# A Helical Minibinder on the Surface of a Holin Protein

The surface that the binder covered on the holin protein was almost entirely helical, with aliphatic and aromatic side chains at its centre and charged ones toward either end. The binder was a 63-residue minibinder that laid two helices across it. All structures and binding outcomes described here came from computation rather than experiment.

Target sequence: MRPELTMILTIMTSVLASSGLWAFLDRRAERKDARTQLLLGIAHNQIMALGTAYLSRGYITIDEYEDLQKYLYSPYSSFGGNGMAEKVMKEVQELPIHFPETRKHYRPEDKHV

Starting binder: NEEEEEEEEDKKQLKFAISILKALLRQAEKLLEKTDDPKEKKILKQAIKEGKALIKYYEEQLQ

Structure prediction before any mutation:
Amino acid sequence: MRPELTMILTIMTSVLASSGLWAFLDRRAERKDARTQLLLGIAHNQIMALGTAYLSRGYITIDEYEDLQKYLYSPYSSFGGNGMAEKVMKEVQELPIHFPETRKHYRPEDKHV
Amino acid sequence: NEEEEEEEEDKKQLKFAISILKALLRQAEKLLEKTDDPKEKKILKQAIKEGKALIKYYEEQLQ
């Protein structure tokens, strides 16, 4: 099973398991700290996994950067996240921008780019 | 007002969870386009379905 699939399943399972924690906020104060730490941990893990994969690849697409920034790093930072995820994001910001392997007007299987 | 501040903080946390779920769904959808293995496709389609349902459930809590 591919590592990306394993990571997606692991995080979806963790979020699904935490839905019992979200069962409409019966004891807010103590649970809020735990929920924040869980969300920060999940976002940190995703930023590290995706960011290091993009750095290893050597480029990023506009869509990939926007997804990473908008859905993960921005809220992670807003909740006080920092550390290694912040460093990875700074490095990702310096990557060359590549267009996805979509042809101008035809399929990539054509082998002509 | 403490009740309003607590409710707003709860909504911010829920929005964070929804944002993470959306990021996971986009990665799952991209992976589905790349995979040809029927077993992996079935697993991904199920995960996407469940993730979409969970997002809908959380968005309903935001009103």
């Amino acid at each position: 099973m591919r590592p990306e699939l394993t990571m997606i399943l692991t995080i979806m399972t963790s979020v699904l398991a935490s839905s019992g924690l979200w069962a409409f906020l019966d004891r807010r104060a103590e649970r809020k700290d735990a929920r924040t730490q869980l969300l920060l941990g999940i976002a940190h893990n995703q930023i590290m996994a995706l960011g290091t994969a993009y750095l290893s690849r050597g480029y990023i697409t506009i869509d990939e950067y926007e997804d990473l920034q908008k859905y993960l790093y921005s809220p992670y930072s807003s909740f006080g996240g920092n550390g290694m995820a912040e460093k990875v994001m700074k490095e990702v910001q310096e990557l060359p921008i590549h267009f996805p392997e979509t042809r101008k007007h035809y399929r990539p299987e054509d082998k002509h780019v | 007002n403490e009740e309003e501040e607590e409710e707003e903080e709860d909504k911010k946390q829920l929005k964070f969870a929804i944002s993470i779920l959306k990021a996971l769904l986009r990665q799952a959808e991209k992976l589905l386009e790349k995979t040809d293995d029927p077993k992996e496709k079935k697993i991904l389609k199920q995960a996407i379905k469940e993730g979409k349902a969970l997002i809908k459930y959380y968005e309903e809590q935001l009103q």

The binder's first helix made most of the initial contacts. Its F16 sat among target L39, L40, A43, P75, Y76 and F79, while its D10 and R26 met oppositely charged residues farther out. The second helix ran along the target's N-terminal helix. Each design introduced replacements into the baseline, meaning the best binder found up to that point.

## The hydrophobic centre and its flanks

The first design, D10E+L24Q+L54A, was predicted to enhance binding. Binder Q24 kept the leucine's contacts with target I11, M12 and Q46 and added a hydrogen bond to Q46, suggesting that an amide suited this partly polar spot. Binder E10 lost the aspartate's salt bridges to target K32 and R35, and binder A54 only grazed target L16, where leucine had rested on V15 and L16. The new bond may have offset these losses, though no replacement was tested alone. All three were carried forward.

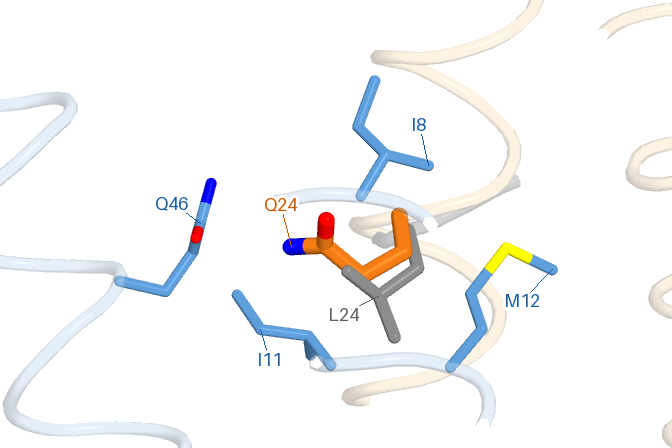
Binder L24Q, with the old side chain in gray, the new one in orange, and target I8, I11, M12 and Q46 in blue. The close-ups each come from a single predicted structure, whose polar contacts are dashed; only those that persist from model to model count as bonds in the text.

For I20F+E40Q, the likely result was far worse binding. Binder I20 had nestled against target L39, I42 and A43, and binder E40 had formed a salt bridge with target R2. The variant could not be placed reliably, so its contacts were unknown. A phenyl ring may have been too bulky for the isoleucine's site, although the lost charge could also have contributed. The baseline stood.

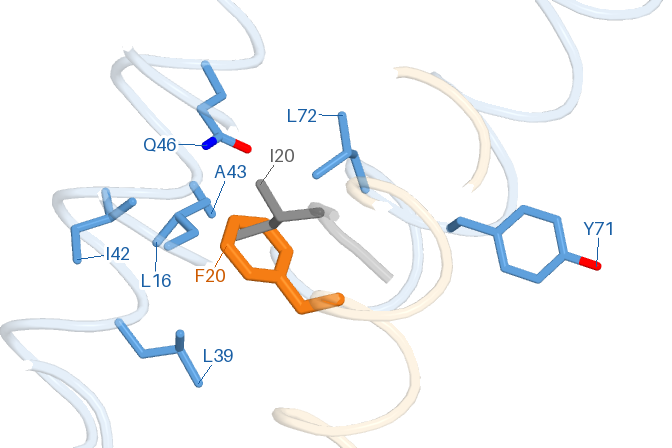
Binder I20F among target L39, I42, A43 and L72.

With L14Y+F16N+K22W in place, predicted binding was much weaker than for the baseline. Binder L14 had lain against target W22, binder K22 against target Y71, and binder F16 in the hydrophobic cluster around target L39 and Y76. No dependable arrangement emerged for the variant. Exchanging that phenyl ring for a small polar amide was a plausible cause, but could not be separated from the other replacements. None was kept.

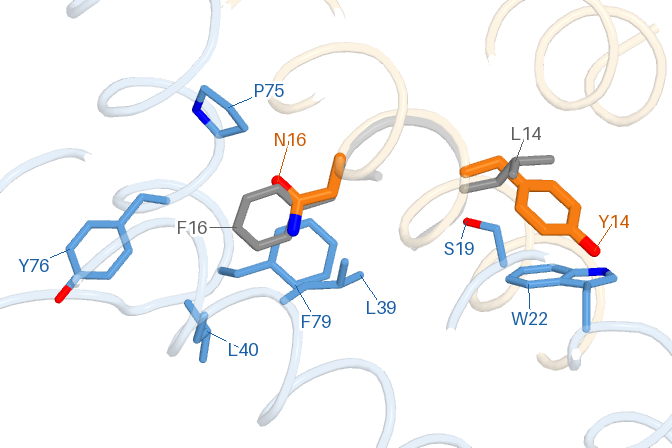
Binder F16N and L14Y, laid onto the earlier design's pose, with target W22, L39, Y76 and F79.

Computed affinity after S19L+Q24F+L31F stood far below that of the baseline. Binder S19 had hydrogen-bonded to the backbone of target Y71, binder Q24 had bonded to target Q46, and binder L31 had touched target E4, L5 and I8. The new complex was too uncertain to interpret, but the larger nonpolar side chains may have crowded the interface while removing hydrogen bonds. The design was set aside.

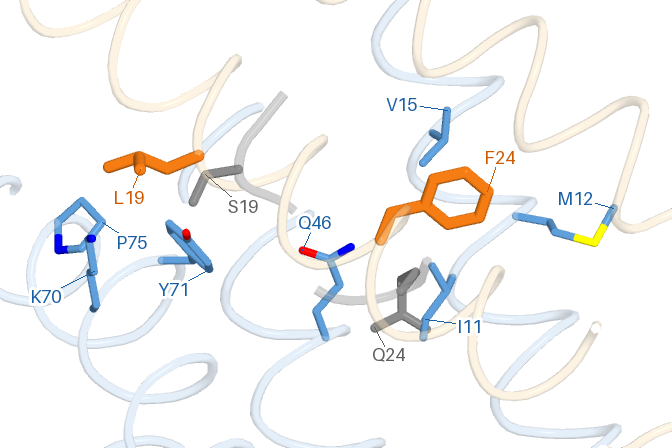
Binder Q24F and S19L beside target I11, M12, Q46 and Y71.

## The polar margins

Relative to the baseline, Q27N+K30R made the modelled interaction stronger. The shorter amide of binder N27 preserved contact with target I8 and L50 and gained a hydrogen bond to target Y54. Binder R30 kept the lysine's salt bridge to target D67, lost that to D63, and leaned on target E64. Elsewhere, binder Q24 lost its bond to target Q46, and binder K34 approached the like-charged target R57. A better polar fit may have outweighed these costs, and both replacements joined the baseline.

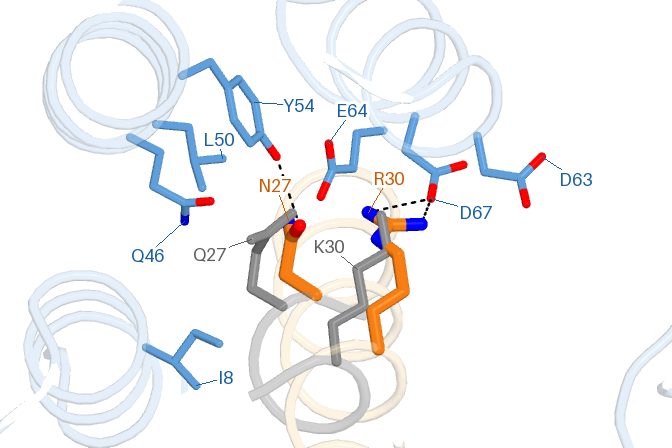
Binder K30R and Q27N with target L50, Y54, D63, E64 and D67.

The binder bearing E10D+R26M+E40I was expected to engage the target much less tightly than the baseline did. Binder E10 had only brushed target R35, whereas binder R26 and E40 had formed salt bridges with target D67 and R2, respectively. The variant had no trustworthy placement. Because the starting binder had accommodated D10, suspicion fell mainly on the exchange of charged side chains for nonpolar ones. The baseline was retained.

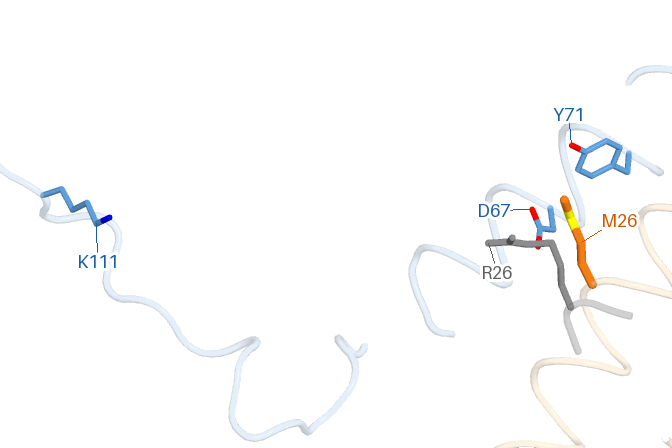
Binder R26M near target D67, Y71 and K111.

The design Q13N+R30Y was predicted to reduce binding sharply. Binder Q13 had hydrogen-bonded to target R35, T36 and the backbone of K32, while binder R30 had paired with target D67. The variant's position was unresolved, but asparagine may have been too short for the glutamine's partners, and tyrosine offered the acidic patch no positive charge. Neither was adopted.

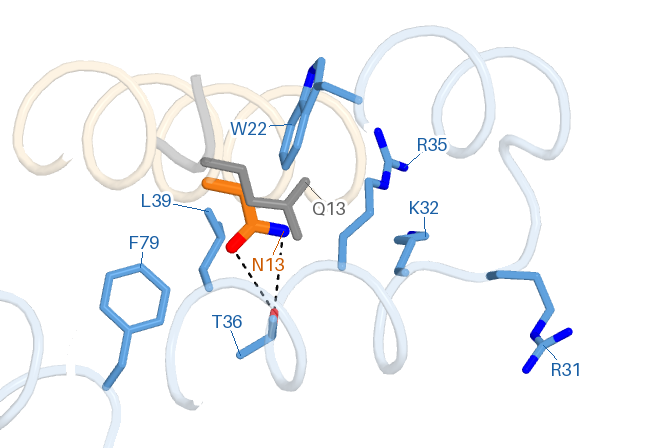
Binder Q13N with target W22, K32, R35 and T36.

## The target's N-terminal helix

For E33K+G51M, the likely result was no change in binding. Binder position 33 made no lasting contact with either charge. Binder G51 had skimmed target M12, and methionine found no stable partner despite its length. The salt bridge from binder E40 to target R2 disappeared with no evident net cost, as binder E6 gained contact with target K32. The baseline stayed as it was.

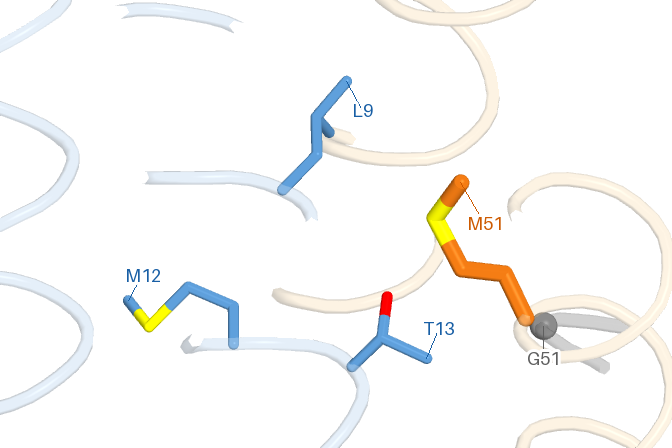
Binder G51M near target L9, M12 and T13.

With K22N+A47S in place, predicted binding was stronger than for the baseline. Binder N22 lay against target Y71, as lysine had, while binder residue 47 moved from target M12 to T10, a plausible neighbour for a small hydroxyl group. The binder shifted on the target, so that its Q24 met target L9 and hydrogen-bonded to T13, its A23 reached target Y71, and its E40 lost the salt bridge to target R2. This new seating may have explained the gain. Both replacements were carried forward.

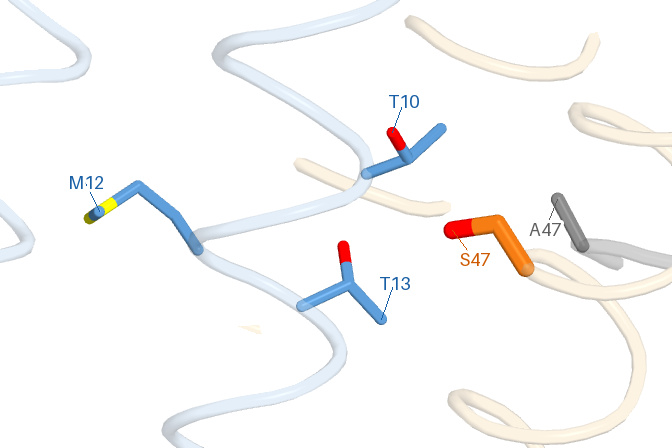
Binder A47S with target T10, M12 and T13.

Computed affinity after K12A+S47A fell below that of the baseline. Binder A12 still touched target F79, but binder residue 47 returned from target T10 to M12 and the pose shifted again. Binder Q24 parted from target L9, and binder E10 lost a salt bridge to target R35 present in the baseline. Serine may therefore have supported the newer seating, although the shortened lysine could have shared responsibility. The design was dropped.

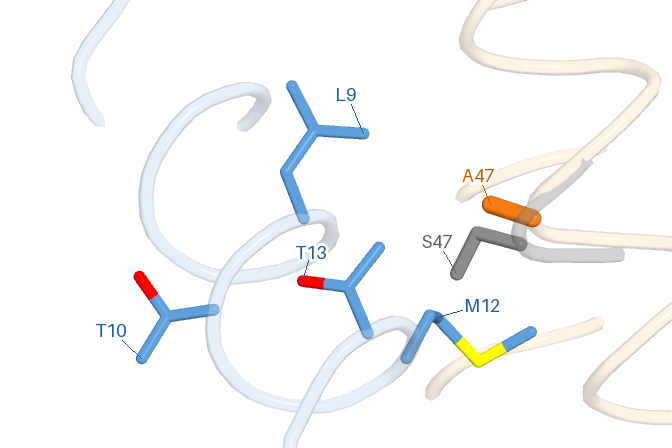
Binder S47A beside target L9, T10, M12 and T13.

Relative to the baseline, K12A+P38K+S47A made the modelled interaction weaker. Binder position 38 had no persistent target contact before or after. Binder A12 now scarcely reached target F79, and binder A47 traded the serine's contact with target T10 for a glancing one with T13. The pair of alanines shared with the preceding design seemed the likelier cause, but neither was isolated. The baseline remained.

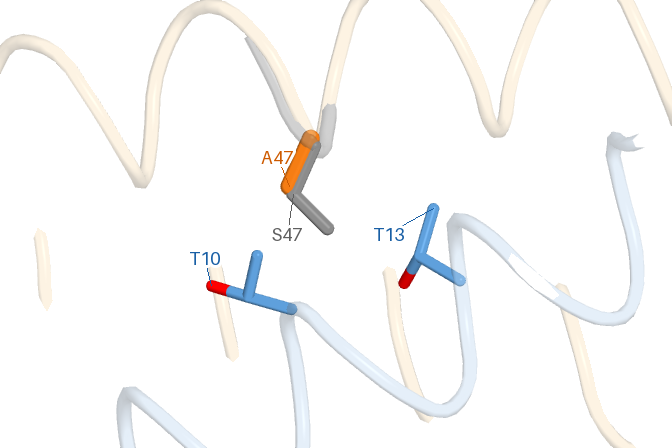
Binder S47A with target T10 and T13.

## The aromatic rim and the ends of the site

The binder bearing K12F+R26N was expected to engage the target about as tightly as the baseline did. Binder F12 took over the lysine's contact with target F79. Binder N26 gave up contact with target Y71 and exchanged the salt bridge to target D67 for a hydrogen bond. A neutral polar partner for that aspartate thus appeared sufficient, unless the phenylalanine masked a loss. Neither replacement was retained.

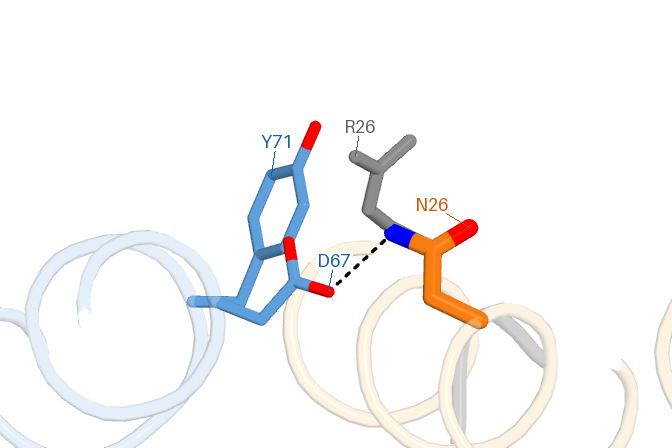
Binder R26N beside target D67 and Y71.

The design L31R+K34H+Y58W was predicted to reduce binding greatly. Binder residue 31 left target L5 for M1 and a hydrogen bond to T6, and binder H34 removed the like-charge approach to target R57. Binder W58 kept the tyrosine's contact with target W22 and its bond to the L16 backbone, but no longer packed against that leucine. Hydrogen bonds from binder N27 to target Y54 and binder E40 to target T6 also vanished. These scattered losses may have outweighed the electrostatic relief, and the design was discarded.

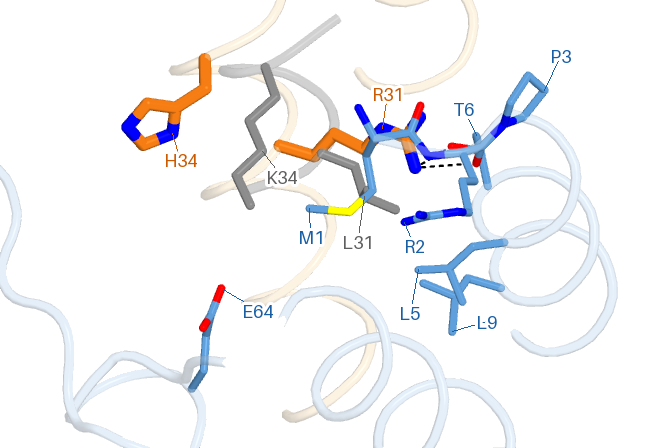
Binder L31R and K34H with target M1, L5, T6 and E64.

For E10Q+Y58W, the likely result was much worse binding. Binder Q10 escaped the like charge of target D26 and bonded to the backbone of target L25, but forfeited the salt bridge to target R35. Binder W58 lay on target W22 and L25, losing its hold on L16. Tryptophan had now twice accompanied a large decline, suggesting that it fitted less well than tyrosine, though it was never tested alone. The baseline held.

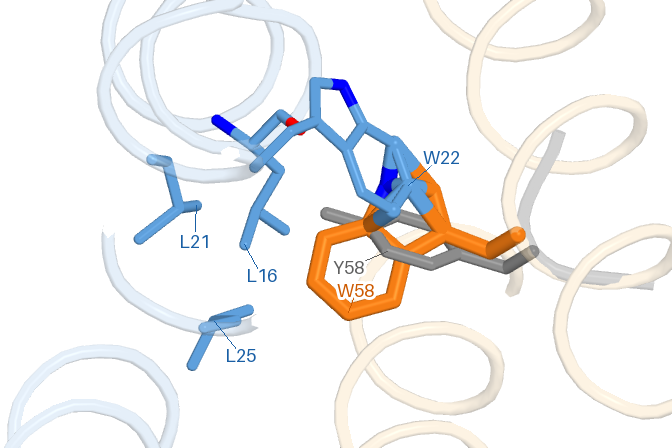
Binder Y58W among target L16, L21, W22 and L25.

Computed affinity after Q24A+L31E+A54L stood below that of the baseline. Binder A24 touched target M12 in place of L9 and T13, without the glutamine's hydrogen bond. Binder E31 stayed on target L5 and gained a salt bridge to R2, while binder residue 54 left target A17 and only grazed L16. The pose shifted, drawing binder I20 and L21 off target L16. The new ion pair apparently did not compensate, and the replacements were not kept.

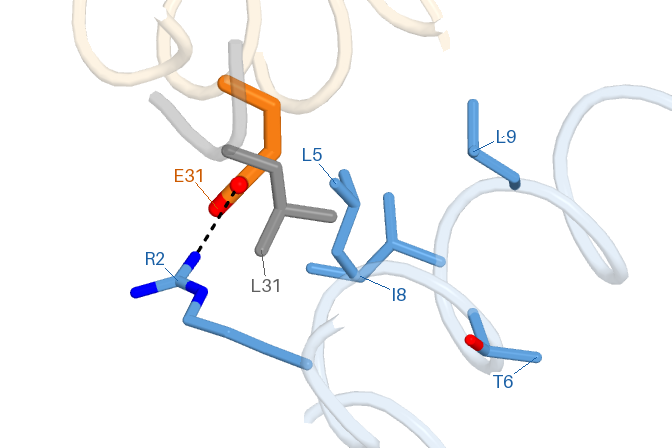
Binder L31E near target R2, L5 and I8.

Relative to the baseline, E9Y+A17E made the modelled interaction far weaker. Both original side chains had made only faint contacts. Binder Y9 now met target K32 and F79 and hydrogen-bonded to T36, while binder E17 bonded to target W22 and formed a salt bridge with R35. However, binder E10 lost its own bridge to that arginine, and binder Q13 and L14 lost contact with target L39 and W22, respectively. Displaced neighbours or a partly buried carboxylate may have been costly, but the contacts did not explain so large a decline. The baseline was unchanged.

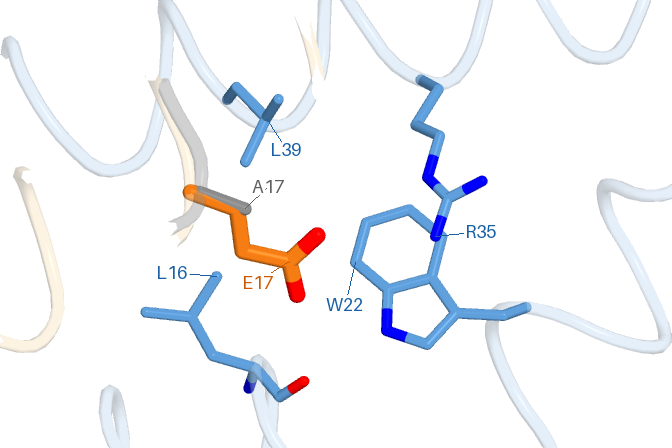
Binder A17E with target L16, W22, R35 and L39.

## The interface as a whole

The best design combined D10E+K22N+L24Q+Q27N+K30R+A47S+L54A. It was predicted to bind far better than the starting binder, and its interface was modelled with confidence.

Final binder: NEEEEEEEEEKKQLKFAISILNAQLRNAERLLEKTDDPKEKKILKQSIKEGKAAIKYYEEQLQ

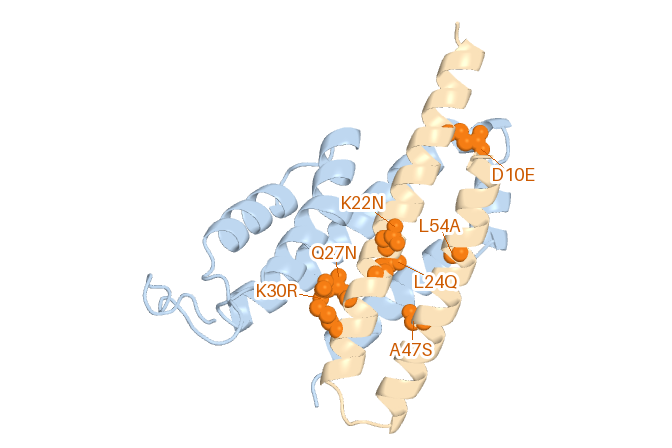
The final complex, with the target in pale blue, the binder in pale orange, and side chains that differ from the start as orange spheres.

The predictions favored a hydrophobic centre, with binder F16 and I20 against target L39 and A43, flanked by polar side chains of suitable reach. On one side, binder Q13 bonded to target K32 and T36, and an acidic binder residue 10 met target R35. On the other, binder S19 bonded to target Y71, binder N27 to target Y54, and a basic binder residue 30 paired with target D63 and D67. Arginine or asparagine appeared acceptable at binder position 26. Along the target's N-terminal helix, the preferred binder carried polar Q24, E40 and S47, a small A54, and L31 and Y58 at opposite ends.

Because replacements always came in groups, these individual preferences remained inferences. The predictions disfavored binders with a small polar residue at 16, added bulk at 19 or 20, a shortened amide at 13, a carboxylate at 17, tyrosine at 30, tryptophan at 58, nonpolar residues at both 26 and 40, or alanines at both 12 and 47. Overall, they favored modest, mostly polar adjustments around an intact hydrophobic centre.